Scientist: The target is a DUF2384 domain-containing protein from Duganella: MCNDEDYRAARERTIKKMLNMCEWLTHDALVERIGQPWAEEAIVQWETEQRIFSIPSEDGKLYPRFQFDETMKPVLVIKDILALLAKDDSIAIAAWFIFKNGWIEKIVDGKIVSVAPMHALEDREAVLAAARNERGTHFA

The starting nanobody, numbered sequentially along its chain, is: QVQLQESGGGLVQPGGSLRLSCAASGSISSSYDMGWYRQPPGKQREWVATIIDEDTIFYADSVKGRFAISRDNAKNTVYLQMNDLKPEDTAVYYCNAWRASRTSWGQGTQVTVSS

Co-folded model of the target and the binder:
């Protein structure tokens, strides 16, 4: 009982941290941002085909903005990443994208820095390699 | 900017078929959303069908199962196959290309379904 309560509290703290680390869209905000007559059907289809993911919240689903390109369509590599991660827990999926995990490095102003996967989606090889190398990284 | 020209409209009896074509002057790579809209007499323009990405297609409920949109990127052409046409399908049909919030429209082609 105490361990379960501690786990839930840690999980809730992690969710709150993630909500502040990138932009999140409610379903209605996503529909409005897409701004097309096919938006609602597309969101259902993309989620069904695992081209995008969402996390639960008190008022419905939240969709991280980083999984959509400039035209509000799924970034193509997301589907491949989700397939490689093969996680059932959407919070764990979000955490993998949002937190630095040491598998992806970039040169910024002449320095090597660790980069969270959500900031490296344009480098298909790097993010797929990071997803393949995911081995039990756990976030509170 | 892409210039679009529709063709294939005409007069057809109820239950008949027509195939509309939309030729583009520039490359319509898979990054363009292509679609068809129509404007019935005295009504606002309404959405009919959209094709995005490789094969992602959506239809308005009123035409689902009767109309088929397709794209041939090698020919820079989008098609609308219209089957089982009804009088309420009478409209000017417009081709549309959308990319990065910019929209291009054709001049339209008239479809008339009348007995």
């Amino acid at each position: 009982m105490c361990n379960d309560e501690d786990y839930r509290a840690a999980r809730e703290r992690t969710i709150k941290k993630m909500l502040n680390m990138c932009e999140w869209l409610t379903h209605d905000a996503l529909v409005e941002r897409i701004g097309q007559p096919w938006a609602e059907e597309a969101i259902v289809q993309w989620e069904t085909e695992q081209r995008i993911f969402s996390i639960p919240s008190e008022d419905g689903k939240l969709y991280p903005r980083f999984q959509f390109d400039e035209t509000m369509k799924p970034v193509l590599v997301i589907k491949d990443i989700l397939a490689l991660l093969a996680k059932d827990d959407s919070i764990a999926i979000a955490a993998w994208f949002i937190f630095k995990n040491g598998w992806i490095e970039k040169i910024v102003d002449g320095k090597i820095v660790s980069v969270a996967p959500m900031h490296a989606l344009e480098d298909r090889e790097a993010v797929l390699a990071a997803a393949r190398n995911e081995r039990g990284t756990h976030f509170a | 900017q892409v210039q679009l020209q529709e063709s294939g409209g005409g007069l057809v009896q109820p239950g008949g078929s027509l195939r509309l074509s939309c030729a583009a002057s520039g490359s319509i790579s898979s990054s363009y959303d292509m679609g068809w809209y129509r404007q019935p007499p005295g009504k606002q323009r309404e959405w009919v069908a959209t094709i995005i990405d490789e094969d992602t297609i959506f239809y308005a409920d009123s035409v689902k199962g009767r109309f088929a949109i397709s794209r041939d990127n090698a020919k820079n052409t989008v098609y609308l196959q219209m089957n089982d046409l009804k009088p309420e399908d009478t409209a000017v049909y417009y081709c549309n290309a959308w990319r990065a919030s910019r929209t291009s429209w054709g001049q339209g082609t008239q479809v008339t379904v009348s007995s």

Colleague: All structures and outcomes here are computed predictions, and none has been tested experimentally.

Scientist: What does W98H, in the binder's CDR3, do?

Colleague: It is predicted to strengthen binding, and becomes the parent. Trp98 rests against the target's Thr71, whereas His98 hydrogen-bonds to the target's Gln36. A smaller, polar ring probably suits that loop's amide better.

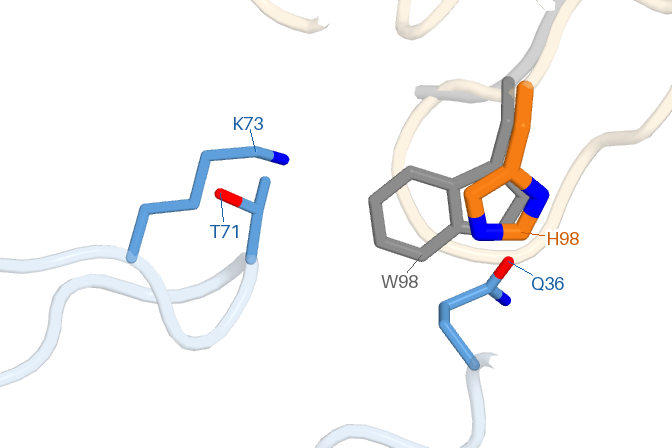
W98H with target Gln36, Thr71 and Lys73; in close-ups the old side chain is gray, the new one orange and the target's residues blue. Here and below, any dashes link polar atoms that lie close in one sampled model; the discussion ignores those that don't recur across predictions.

Scientist: And R102K, further along CDR3?

Colleague: It is predicted to be neutral, so the parent stays. Both side chains are positive, and neither keeps steady contact with the target.

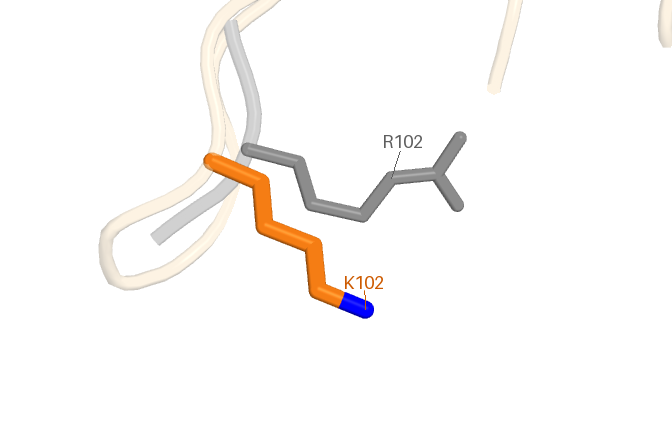
R102K, with no target residue near enough to draw.

Scientist: What about D33Q/F58L/H98V, which changes each CDR?

Colleague: This variant is much less likely to bind, by the model, and is dropped. In the parent, Asp33 forms a salt bridge with target Lys73, and Phe58 lies against the target's helical Trp38, Glu41, Ala42 and Gln45. The variant has no reliable placement. Losing the charge, the aromatic ring or the hydrogen bond from His98 could each contribute.

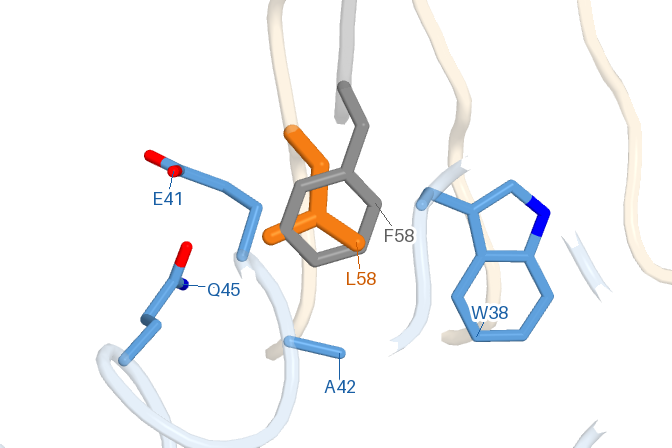
F58L with target Trp38, Glu41, Ala42 and Gln45.

Scientist: How does D33N/T50D/I52T fare?

Colleague: It is expected to reduce affinity, so we keep the parent. Asn33 gives up the salt bridge to target Lys73 and only grazes Trp38. In CDR2, Asp50 adds a hydrogen bond to Trp38, while Thr52 keeps Ile52's contact with that ring but loses Lys73. Binder Asp53 and Glu54 now pair with target Lys73 and Arg51 respectively, and Phe58 leaves Gln45. The new polar contacts apparently do not make up for the losses.

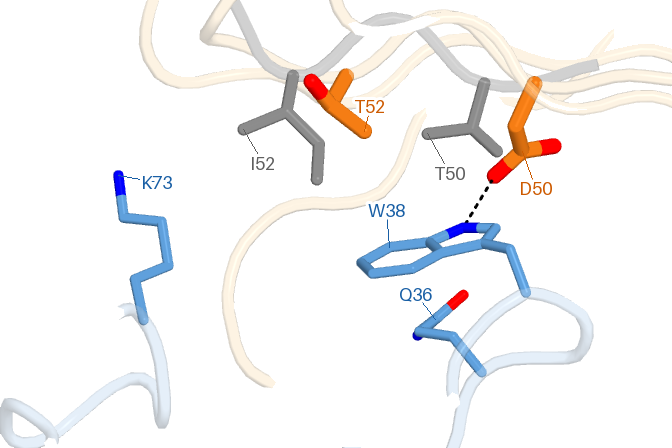
T50D/I52T with target Gln36, Trp38 and Lys73.

Scientist: What happens with D53P/A100L?

Colleague: The variant is predicted to bind more tightly and is the new parent. Asp53 pairs with target Arg51 in the starting design but has no steady partner in the His98 parent, and Pro53 just brushes Lys73. In CDR3, Ala100 hardly reaches target Thr71, while the longer Leu100 packs against both Glu70 and Thr71. Binder Arg99 also gains a salt bridge to Glu70, though Phe58 loses Gln45. Better coverage of that target loop is a plausible cause, but proline may also help by stiffening CDR2.

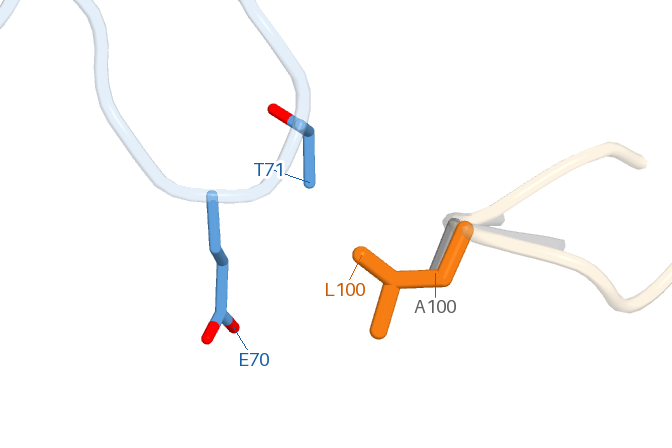
A100L with target Glu70 and Thr71.

Scientist: And I28P/E54D/R102K?

Colleague: Together they are expected to enhance affinity, and all are carried forward. Binder Glu54 lies against target Leu76, whereas the shorter Asp54 forms a salt bridge with Arg51. Positions 28 and 102 have no steady target contact before or after. The new charge pair is the likeliest explanation, although Pro28 could influence the shape of CDR1.

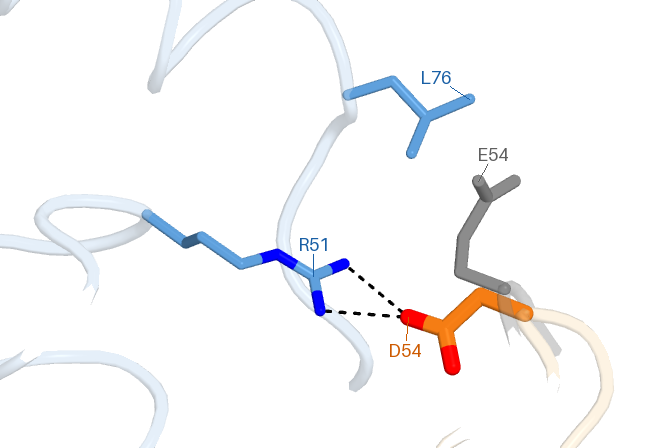
E54D with target Arg51 and Leu76.

Scientist: What does T50V/I52S/Y59G do to CDR2?

Colleague: It is predicted to weaken binding and is set aside. Val50 packs on target Trp38 as Thr50 does, and position 59 only skims Glu41 either way. Ser52, however, loses Ile52's packing on Trp38 and scarcely reaches Lys73. Elsewhere, binder Asp33 meets Trp38, Tyr37 meets target Pro37, and Trp47 hydrogen-bonds to that proline's backbone. These gains may not offset the missing hydrophobic bulk at 52, and glycine could also loosen the strand.

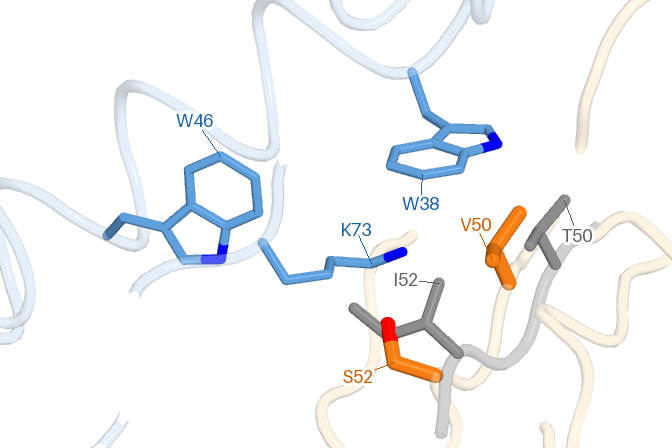
T50V/I52S with target Trp38, Trp46 and Lys73.

Scientist: How about D54H/F58W/R99K?

Colleague: That combination is predicted to be strongly deleterious, and the parent stands. Trp58 retains Phe58's packing on target Trp38, Glu41 and Ala42, and adds a hydrogen bond to Gln45. But His54 loses the salt bridge to target Arg51, and Lys99, though still positive, loses the one to Glu70. Those losses probably dominate, so tryptophan cannot be judged on its own.

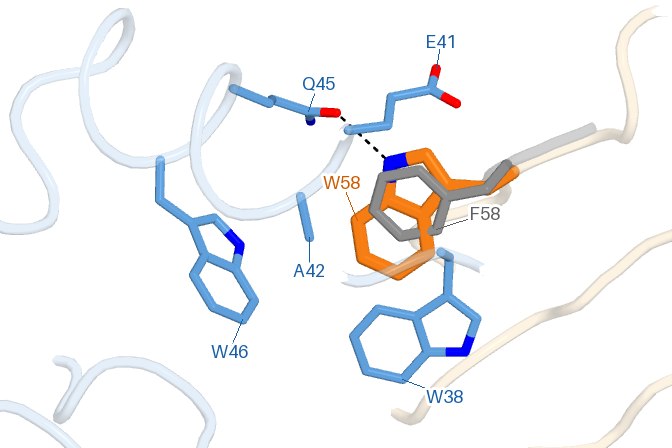
F58W with target Trp38, Glu41, Ala42, Gln45 and Trp46.

Scientist: And P28S/P53T/H98Q?

Colleague: Predicted affinity is about unchanged, so the parent stays. Ser28, like Pro28, has no steady contact, and Thr53 adds only a glancing one with target Lys73. Gln98 trades His98's hydrogen bond and packing with target Gln36 for a light touch. This suggests that neither the prolines nor that bond are essential, unless effects cancel.

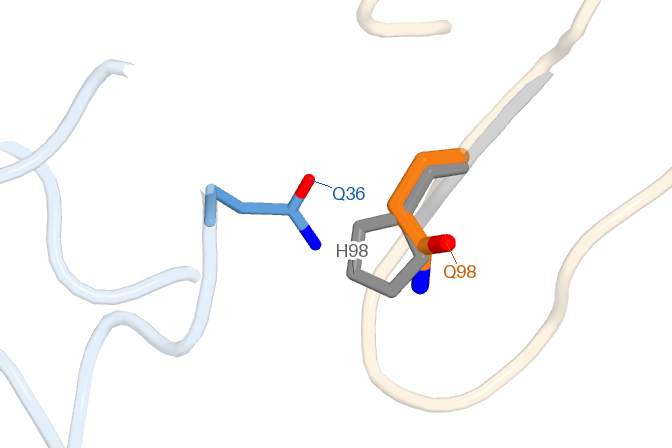
H98Q with target Gln36.

Scientist: What about H98N alone?

Colleague: It is predicted to be neutral and is not adopted. Asn98 keeps the hydrogen bond to target Gln36 without the ring's packing, so a small amide seems an adequate stand-in for histidine.

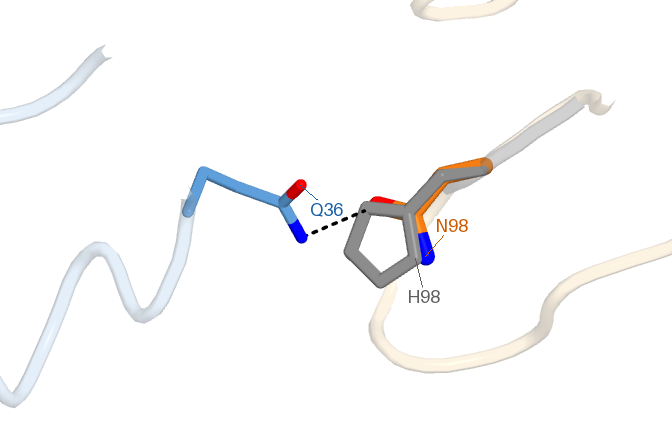
H98N with target Gln36.

Scientist: How does F58N/Y59F/R99L turn out?

Colleague: By the model, it is far less likely to bind, and it is discarded. No trustworthy pose emerges, so the new contacts are unknown. Asn58 removes the ring that covers the target's helix around Trp38, and Leu99 cannot replace Arg99's charge pairing with target Glu70. Either seems more consequential than removing the hydroxyl from Tyr59, which only grazes Glu41.

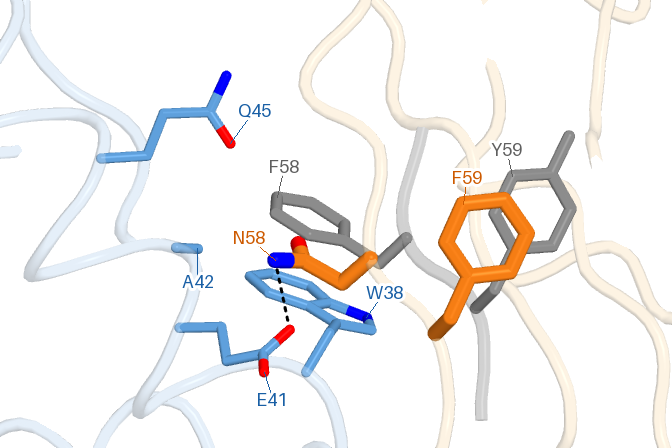
F58N/Y59F with target Trp38, Glu41, Ala42 and Gln45.

Scientist: And D54Q, in CDR2?

Colleague: It is predicted to bind more weakly, so Asp54 stays. Neutral Gln54 loses the salt bridge to target Arg51 and makes only faint contact with Leu76. As a lone substitution, it shows that this position matters. The earlier Glu54 parent also lacks the bridge, so a short reach may count alongside negative charge.

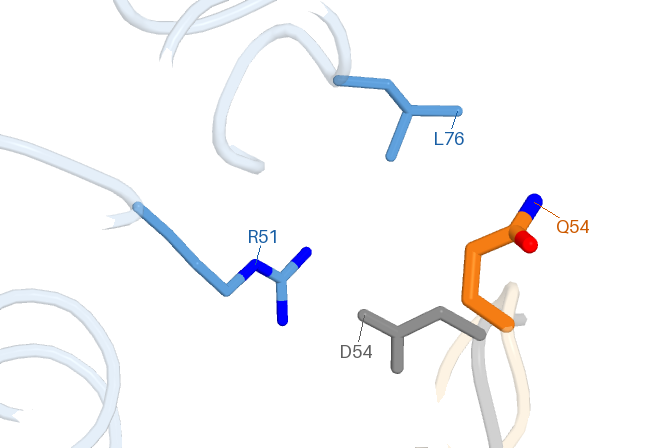
D54Q with target Arg51 and Leu76.

Scientist: What comes of D33F/D54E?

Colleague: It is expected to reduce affinity sharply and is not kept. The model cannot place it with confidence. Phe33 puts a bulky, uncharged ring where Asp33 pairs with target Lys73, and Glu54 lengthens the side chain that pairs with Arg51. Earlier parents tolerate Glu54, which points toward Phe33, though the pair may act together.

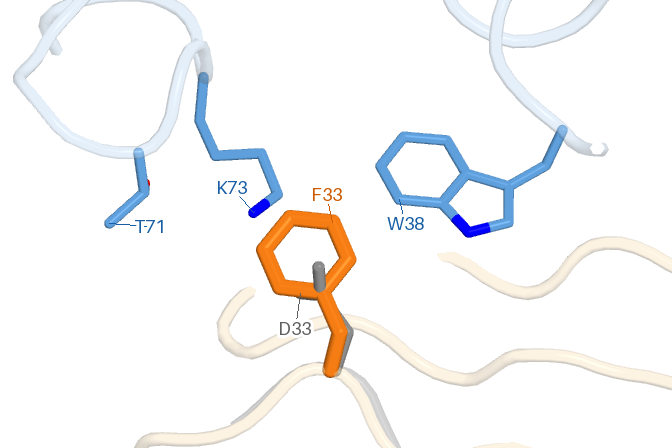
D33F, with the variant laid onto the parent's pose, beside target Trp38, Thr71 and Lys73.

Scientist: And S31I/I57T/H98Y?

Colleague: This variant is predicted to be beneficial and becomes the parent. Position 31 in CDR1 and position 57 in CDR2 have no steady target contact before or after. Tyr98 packs against target Gln36 without His98's hydrogen bond. Its broader ring may fit the amide well, but the contacts do not clearly explain the gain, and the other substitutions could act indirectly.

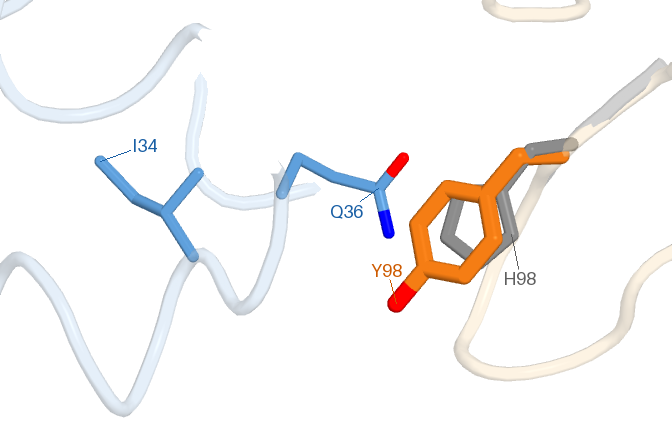
H98Y with target Ile34 and Gln36.

Scientist: What does D33I/I52V/T56P do?

Colleague: It is predicted to weaken binding greatly, leaving the parent in place. Again there is no dependable pose. Ile33 cannot form a salt bridge with target Lys73, and Val52 shortens the side chain that packs against Trp38 and Lys73. Thr56 only skims target Gln45 and Arg51, but proline there could distort CDR2. Their separate effects are unknown.

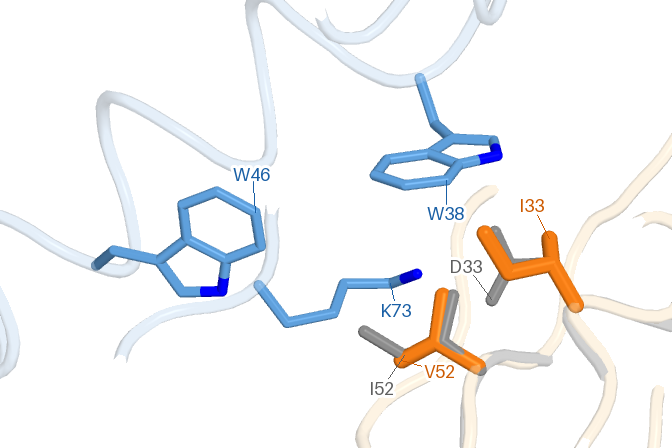
D33I/I52V, with the variant laid onto the parent's pose, beside target Trp38, Trp46 and Lys73.

Scientist: Which design is best overall?

Colleague: The one carrying I28P/S31I/D53P/E54D/I57T/W98Y/A100L/R102K. It has a confidently modelled interface and is predicted to bind much more tightly than the start. Its sequence is: QVQLQESGGGLVQPGGSLRLSCAASGSPSSIYDMGWYRQPPGKQREWVATIIPDDTTFYADSVKGRFAISRDNAKNTVYLQMNDLKPEDTAVYYCNAYRLSKTSWGQGTQVTVSS

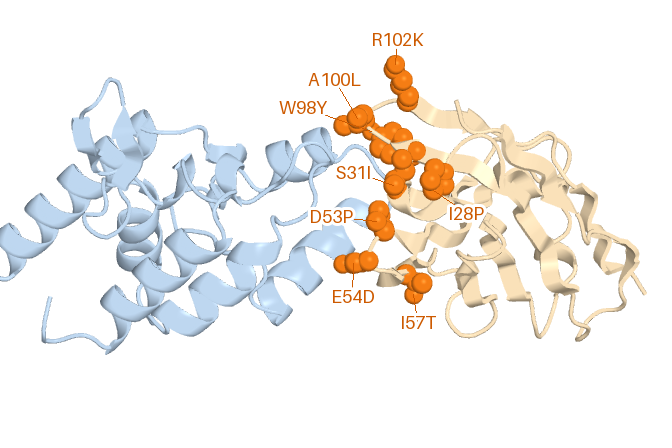
The final complex, with the target pale blue, the binder pale orange and side chains that differ from the start as orange spheres.

Scientist: So what does this target want from a binder?

Colleague: The predictions favor close packing around target Trp38, supplied by binder Trp47, Thr50, a bulky hydrophobic Ile52 and an aromatic Phe58. Around that patch they favor complementary charges: binder Asp33 for target Lys73, Asp54 for Arg51, and framework Lys64 for Glu41.

In CDR3, they favor leucine at 100 against target Glu70 and Thr71. Position 98 faces target Gln36, with tyrosine in the best design and histidine or asparagine as workable alternatives. Binder Arg99 may be worth keeping, although its salt bridge to Glu70 is not among the final design's contacts.

The predictions disfavor removing the negative charge at 33 or 54, shrinking Ile52, or replacing Phe58 with a nonaromatic residue. Of these, only the change at 54 is tested alone, so the rest are inferences from combined substitutions.